# Designing a minibinder against a pyridoxamine 5'-phosphate oxidase domain protein

The target was a bacterial protein containing a pyridoxamine 5'-phosphate oxidase N-terminal domain, and the starting design was a helical minibinder of 88 residues.

Target sequence: MNQSERRQYVFDHRTCILGYSRKNDGPSMSVVYYVRDGDDLLISTMAGRSKALAIARNPKISLCVLDEKWPLGYLQVYANAVIETDFDQTVDVMRRITDLMAGERMPDSKLPAIEAMCREENRVVIRATPYSTFQTPPRHVYTADDIDTLSHTTSSSVPW

Starting binder: SEERRRFRELAKKYLTPEQIEELEEAIAKQAHLGMLVIAANVKDPEERAELLVAFAKANKIELDDEVWEDLENEMDNEEHKERVRKLR

Folding the sequences together gives this model.
Amino acid sequence: MNQSERRQYVFDHRTCILGYSRKNDGPSMSVVYYVRDGDDLLISTMAGRSKALAIARNPKISLCVLDEKWPLGYLQVYANAVIETDFDQTVDVMRRITDLMAGERMPDSKLPAIEAMCREENRVVIRATPYSTFQTPPRHVYTADDIDTLSHTTSSSVPW
Amino acid sequence: SEERRRFRELAKKYLTPEQIEELEEAIAKQAHLGMLVIAANVKDPEERAELLVAFAKANKIELDDEVWEDLENEMDNEEHKERVRKLR
């Protein structure tokens, strides 16, 4: 995939594995939803949770965007992250995420409940600004005959 | 309270006046935002753990097990690990 195709891939997906650094372990990883804001990705998190504290300490993160259907491919996204605390933005991001989860637009009558959830859970927003992508295209074996023509794939890094 | 007095003591020790103002602005919006200010501004792992835990206690915030594990493991040093365990 070229730069434009990689951007479109990320914008057409709704979940990723978020990776953030730890000092004496390998990176911590969790599955999160994200929404687009221009060229940035927005993620809802709780202010007191380990990922938020780690990002506040070290803004370098990775996002691994997986295909949602077999055969699974992926795109690795490298980003700088900042924590944003504007409450109206936090509520908007949470609403957009719940829309993705449900597969439909939440009615405006649910907005007070979303606001209450954001307050109760001490929600904030991670703003991820991508700068580079990485991919190794997958190899798949569908039948034994594929072994006879199987070749390796070449990895590539492309600026965001 | 004793917990608030301890927190204020450590904040003056580990933060600049400008960082204390940033912390107070964050707390005014929501207590949990103060933890983000501490995490961003205190670079030494032992000072950060001490201040963060004092802040959490002063504000009745319970730190989850993953946060405690991260604080303990910021240094590969048994003296540090023991110090964090005593804070808990």

The target's site had a polar stretch from Y20 to S28, including loop residues R22, K23, N24 and D25. It continued through the A47–R49 loop and a helix bearing S50, L53, A56 and R57, to a patch formed by I83, T85 and N122–V124. The starting binder laid helix 3 against target L53 and presented acidic residues on helix 5 to target R22 and R57.

All structures and binding outcomes here were computed by a model, not measured. Each trial was built on, and compared with, the best design so far, called the working design. Changes always refer to binder residues.

## 1. Q30L/K43D/E66T

Q30L/K43D/E66T was a far poorer predicted binder, with no reliable pose. Binder Q30, in a loop, had hydrogen-bonded to target N122, which a leucine side chain cannot do. E66 on helix 5 had bonded to target Y20, perhaps beyond threonine's reach, while K43 had only grazed target R57. The starting sequence remained the working design.

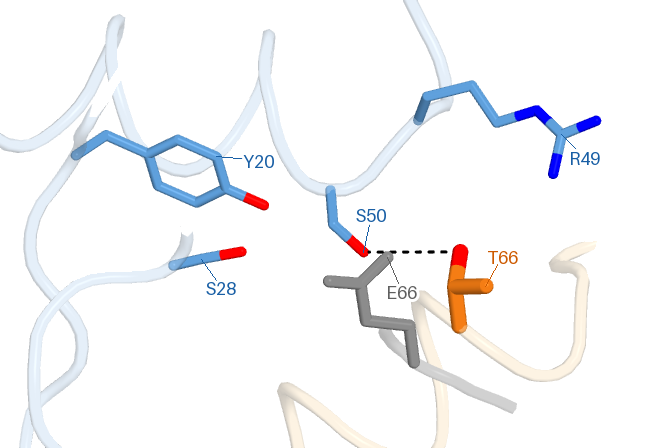
E66T near target Y20, S28, R49 and S50, with the old side chain gray, the new one orange and target residues blue. The close-ups each come from a single predicted structure, whose polar contacts are dashed; some don't hold up in repeat predictions, and the text doesn't count them.

## 2. L36F/D70E

L36F/D70E ranked far worse, and the model could not place it confidently. Binder L36 on helix 3 had rested against target A47, A52 and L53, where an aromatic ring may have been too bulky. Binder D70 had formed a salt bridge with target R22 and a hydrogen bond with S50. Glutamate kept the charge but added length, possibly upsetting that geometry.

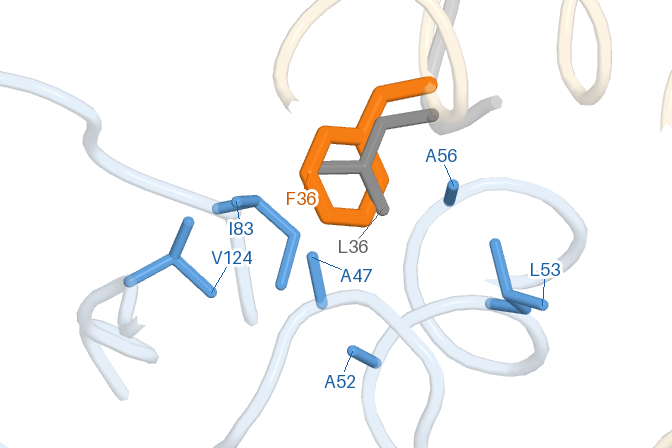
L36F beside target A47, A52, L53 and A56.

## 3. Q30I/A39G/L52S/E74P

Predicted affinity was much lower with Q30I/A39G/L52S/E74P, which found no convincing pose. The changes removed the binder side chains that had bonded to target N122 (Q30), packed against L53 (A39) and paired with R57 (E74). Binder L52 had hardly met the target, but serine there, along with glycine and proline in helices, may have weakened the fold.

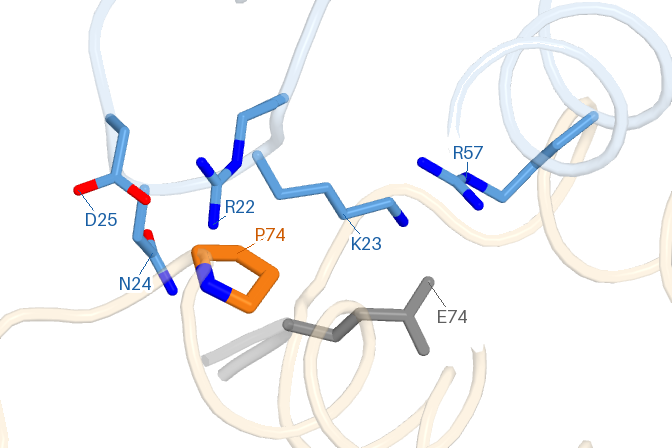
E74P overlaid on the earlier pose, with target R22–D25 and R57.

## 4. Q30L/L33F/A40E/D76P

Q30L/L33F/A40E/D76P was predicted to be strongly deleterious, and its placement was uncertain. On binder helix 3, L33 had lain against target T85 and A40 against target A56, so added bulk or charge may have fitted poorly. Binder Q30 again lost its polar group, while D76 had only brushed target N24.

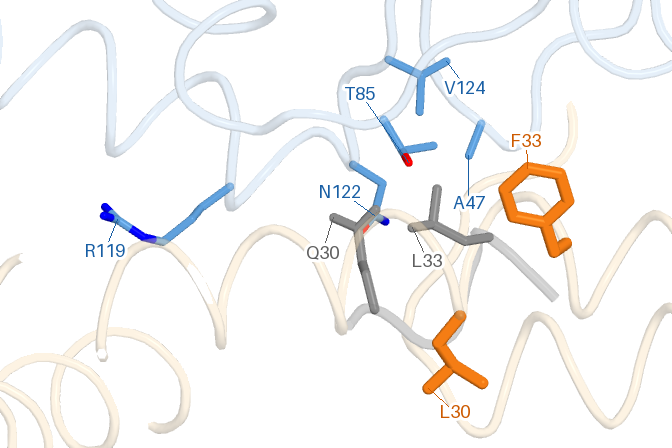
L33F and Q30L near target T85, N122 and V124.

## 5. K29M/L33Q/A39K/V67T

K29M/L33Q/A39K/V67T ranked much worse and yielded no dependable complex. Binder A39 and V67 had both packed against target L53, and binder L33 against T85. Polar or charged replacements plausibly spoiled this nonpolar packing. Binder K29 had been marginal to the interface.

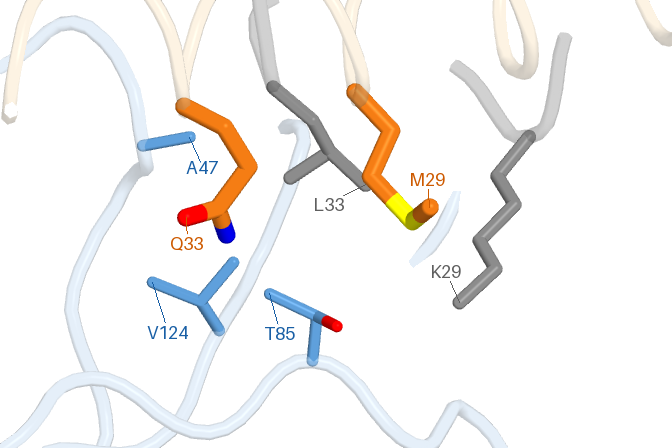
L33Q and K29M overlaid on the earlier pose, near target A47, T85 and V124.

## 6. G34A/N73D

G34A/N73D was a better predicted binder and became the working design. Binder N73 on helix 5 had offered only a backbone hydrogen bond to target N24. Aspartate kept it, formed a salt bridge with target R22 and bonded to the backbone of K23, N24 and D25. A carboxylate suits a loop's backbone amides, which may have outweighed the nearby negative charge of target D25.

Binder position 34 had no steady contact before or after, though alanine may have stiffened helix 3. Binder M35 also gained packing against target G48 and L53, while L36 lost L53. Neither change was tested alone.

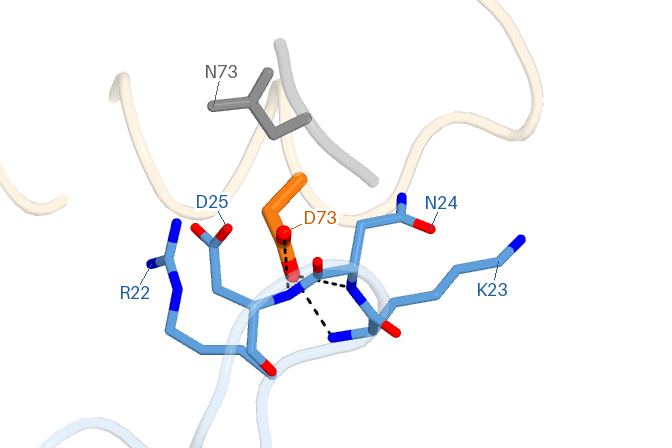
N73D beside target R22, K23, N24 and D25.

## 7. D70P/E74R

D70P/E74R gave a much lower predicted affinity, without a trustworthy pose. Binder D70 had engaged target Y20, R22 and S50, and E74 had paired with target R57. Proline probably distorted helix 5 besides removing an acid, and arginine replaced an attractive charge with a repulsive one.

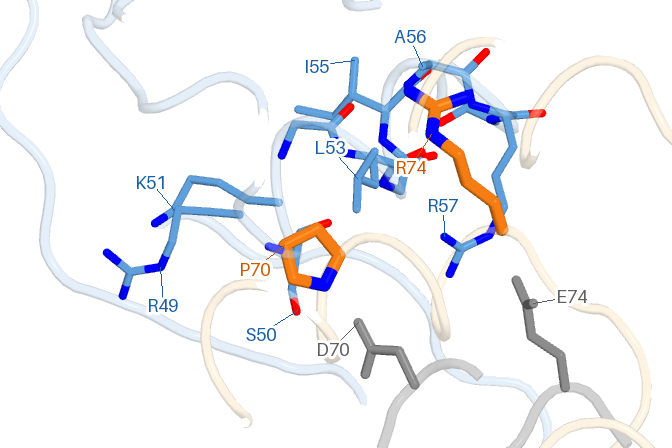
D70P and E74R overlaid on the earlier pose, with target residues R49–N58.

## 8. F7Q/A31D/N41R

F7Q/A31D/N41R ranked better and was carried forward. None of the original residues had contacted the target steadily. Binder D31, in the loop before helix 3, now hydrogen-bonded to target T85, and R41 packed against target A56. Q7 stayed out of the interface.

The pose also shifted. Binder L33 gained target N122 and V124, and A34 reached T85, while binder Q30 gave up N122 and H32 stopped packing on it. The gain may have reflected this reseating as much as any one contact.

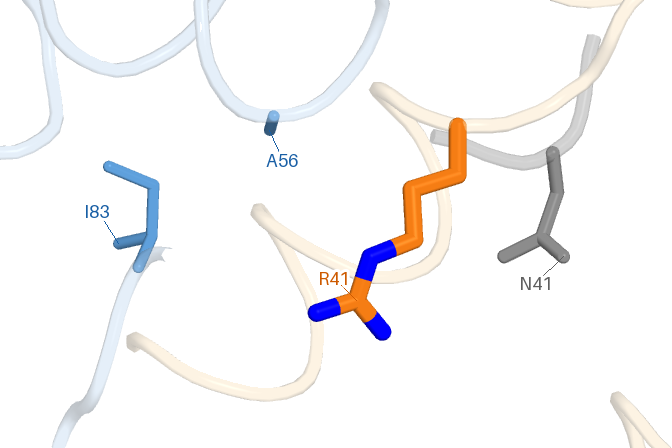
N41R near target A56 and I83.

## 9. R8E/I20L/E47Q/L52I

R8E/I20L/E47Q/L52I was predicted to be beneficial and became the working design. Binder positions 8, 20 and 47 made no lasting target contact in either version, and I52 on helix 4 touched target L53 less than leucine had. The contacts did not explain the gain, which may have arisen within the binder's own fold.

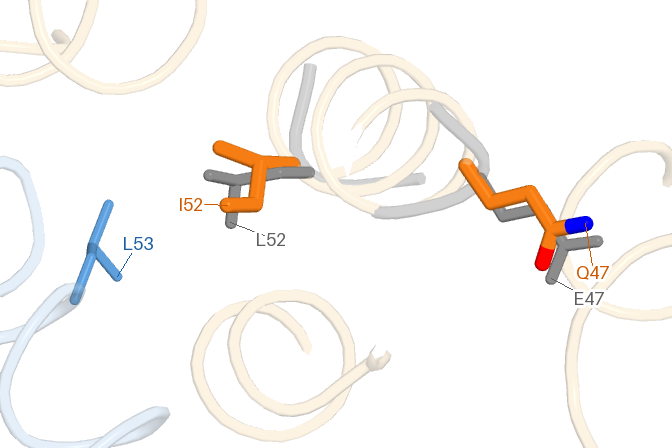
L52I and E47Q, shown with target L53.

## 10. L33I/K60R/L63M

Despite their conservative chemistry, L33I/K60R/L63M made a far poorer predicted binder. Binder I33 still packed against target T85, N122 and V124, and loop positions 60 and 63 remained peripheral. Binder R48 gained a bond to the backbone of target L53, but D31 lost its bond to target T85. That loss may have mattered, although the contact differences were small for such a drop.

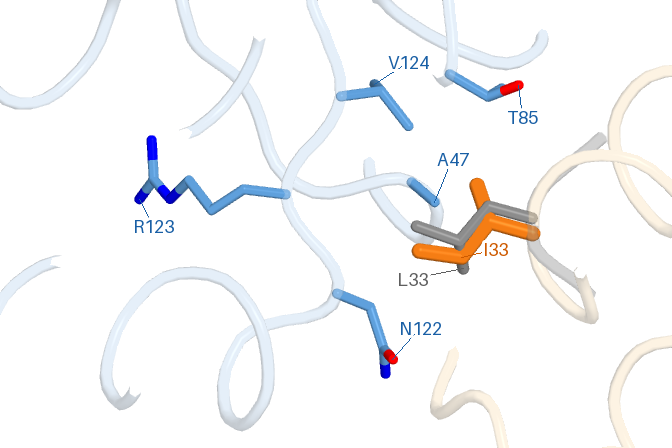
L33I against target T85, N122 and V124.

## 11. D31M/K60A/E62L/L63Q

D31M/K60A/E62L/L63Q ranked far worse, leaving the pose unresolved. Methionine was a poor substitute for the carboxylate that had linked binder D31 to target T85. The other changes lay in a binder loop that only skimmed target G48, L53 and N122, and could have altered that loop's shape.

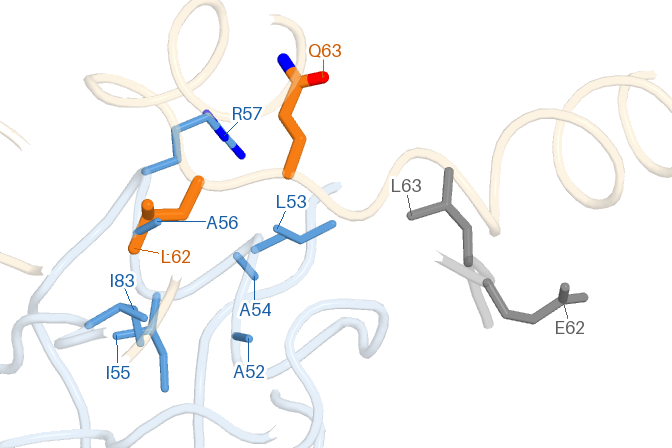
L63Q and E62L overlaid on the earlier pose, with target A52–R57 and I83.

## 12. D31Q/D73N

Predicted affinity was far lower for D31Q/D73N. Binder Q31 still bonded to target T85, through that residue's backbone. In the working design, binder D73 had lain against target N24 near D25, no longer bridging to R22. Asparagine relieved the like-charge pairing and hydrogen-bonded to N24. These contacts did not account for the result, though losing negative charge near a basic site may have contributed.

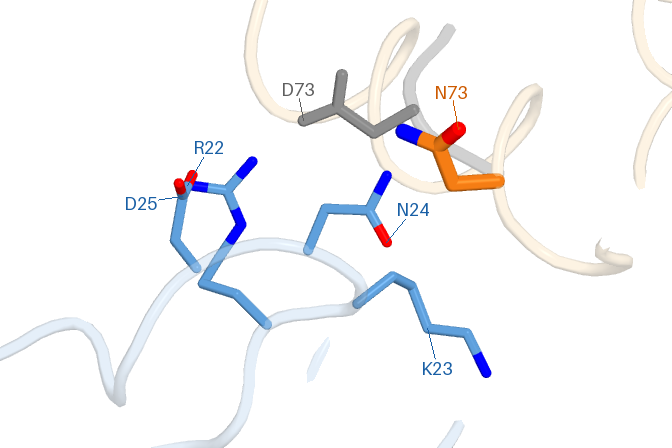
D73N beside target R22, K23, N24 and D25.

## 13. A34S/E62L/V67M/D70T

A34S/E62L/V67M/D70T was predicted to be highly deleterious. Binder T70 kept the hydrogen bond to target S50 but lost the salt bridge to R22, and M67 no longer packed against S50. Binder S34 bonded to target T85, while L62 lost a faint contact with G48. The pose moved, taking binder L33 from target T85 and N122 to R49 and L53. The lost charge pair and rearranged packing were both plausible causes.

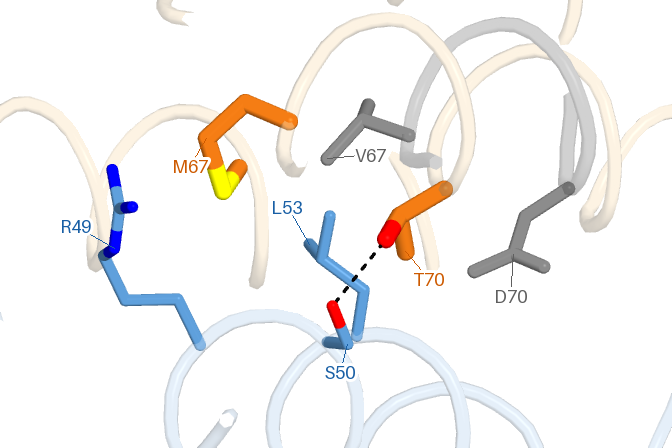
V67M and D70T near target R49, S50 and L53, with the old binder overlaid on the new pose.

## 14. D31H/L36I/A40S/E66D

D31H/L36I/A40S/E66D was a much poorer predicted binder and could not be positioned reliably. Binder D31 had bonded to target T85, L36 and A40 had packed against target L53, and E66 had reached target Y20, S28 and R22. Much of the interface was altered at once, so no single change could be blamed.

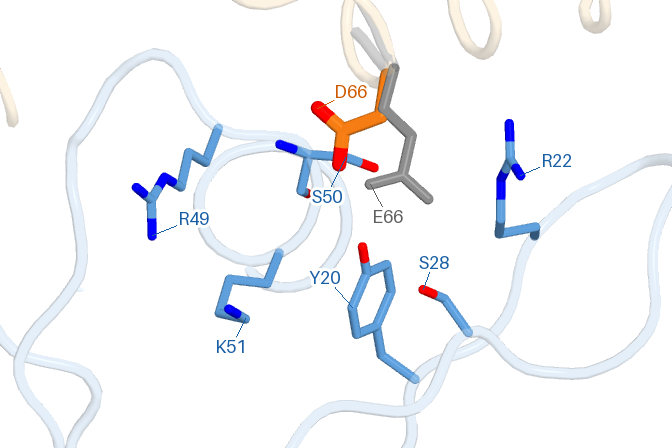
E66D overlaid on the earlier pose, near target Y20, R22, S28 and S50.

## 15. H32F/L33A/A40Q/E62V

H32F/L33A/A40Q/E62V ranked much worse. Shortening binder L33 kept target N122 but gave up T85 and V124. Binder Q40 bonded to the backbone of target A47, while F32 and V62 scarcely met the target. Elsewhere, binder D31 lost target T85 and L36 lost L53. New contacts from binder V37 to target T85 and R41 to I83 apparently did not compensate.

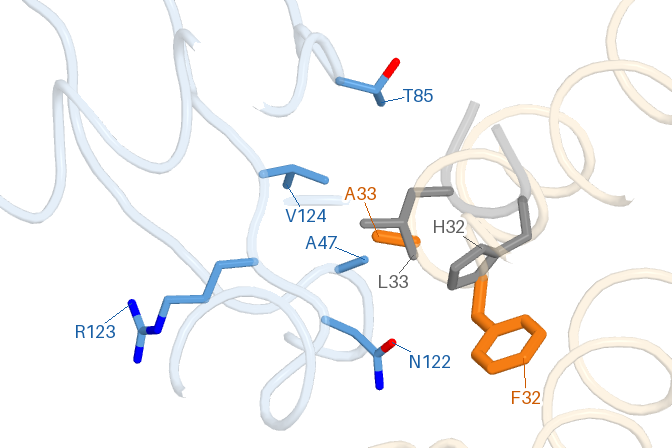
L33A and H32F near target T85, N122 and V124.

## 16. H32Q/E66D

H32Q/E66D was predicted to be about neutral and was not adopted. Binder position 32 had no steady contact either way. The shorter D66 lost target Y20, S28 and R22, but bonded to the backbone of S50. Binder E69 also lost R22, while K43, R48 and E74 gained hydrogen bonds to the target's backbone, perhaps compensating. This tolerance suggested that E66D alone had not caused the drop in trial 14.

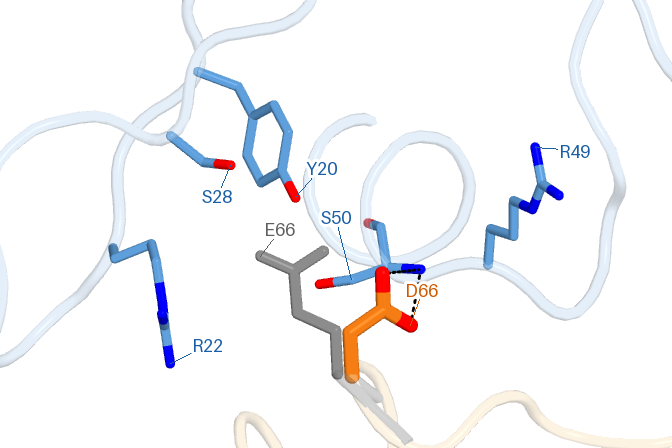
E66D near target Y20, R22, S28 and S50.

## The final design

The best design came from trial 9 and carried F7Q/R8E/I20L/A31D/G34A/N41R/E47Q/L52I/N73D. It ranked far better than the start and had a confidently predicted interface.

Final binder: SEERRRQEELAKKYLTPEQLEELEEAIAKQDHLAMLVIAARVKDPEQRAELIVAFAKANKIELDDEVWEDLEDEMDNEEHKERVRKLR

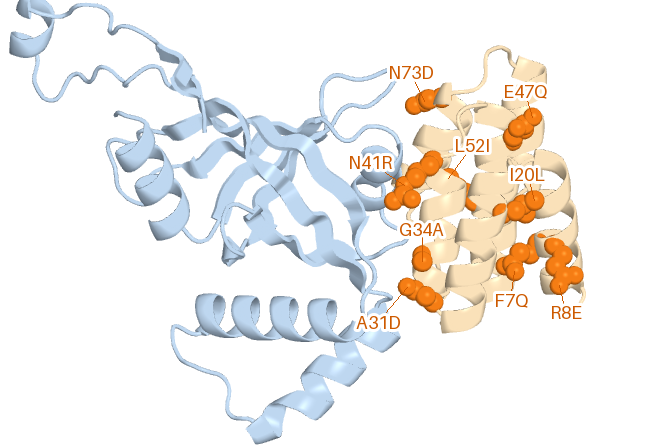
The final complex, with the target pale blue, the binder pale orange and side chains differing from the start as orange spheres.

## What the predictions favored

Every trial combined changes, so the preferences at individual positions are inferences.

The predictions favored an acidic face on binder helix 5, with E66, E69 and D70 at target R22, D73 by N24, and E74 at R57. Position 66 tolerated aspartate alongside H32Q, whereas every variant replacing D70 or E74 ranked far worse.

They also favored compact nonpolar side chains around target L53, supplied by binder L36, A40 and V67, with R41 lying against target A56. At the patch around target T85, they favored D31 for hydrogen bonding and L33, A34 and V37 for packing.

The modelled results argued against proline or lost acids in helix 5, and against bulky or polar replacements in the nonpolar patch. Even conservative swaps at L33 and L36 appeared only in much poorer predicted binders.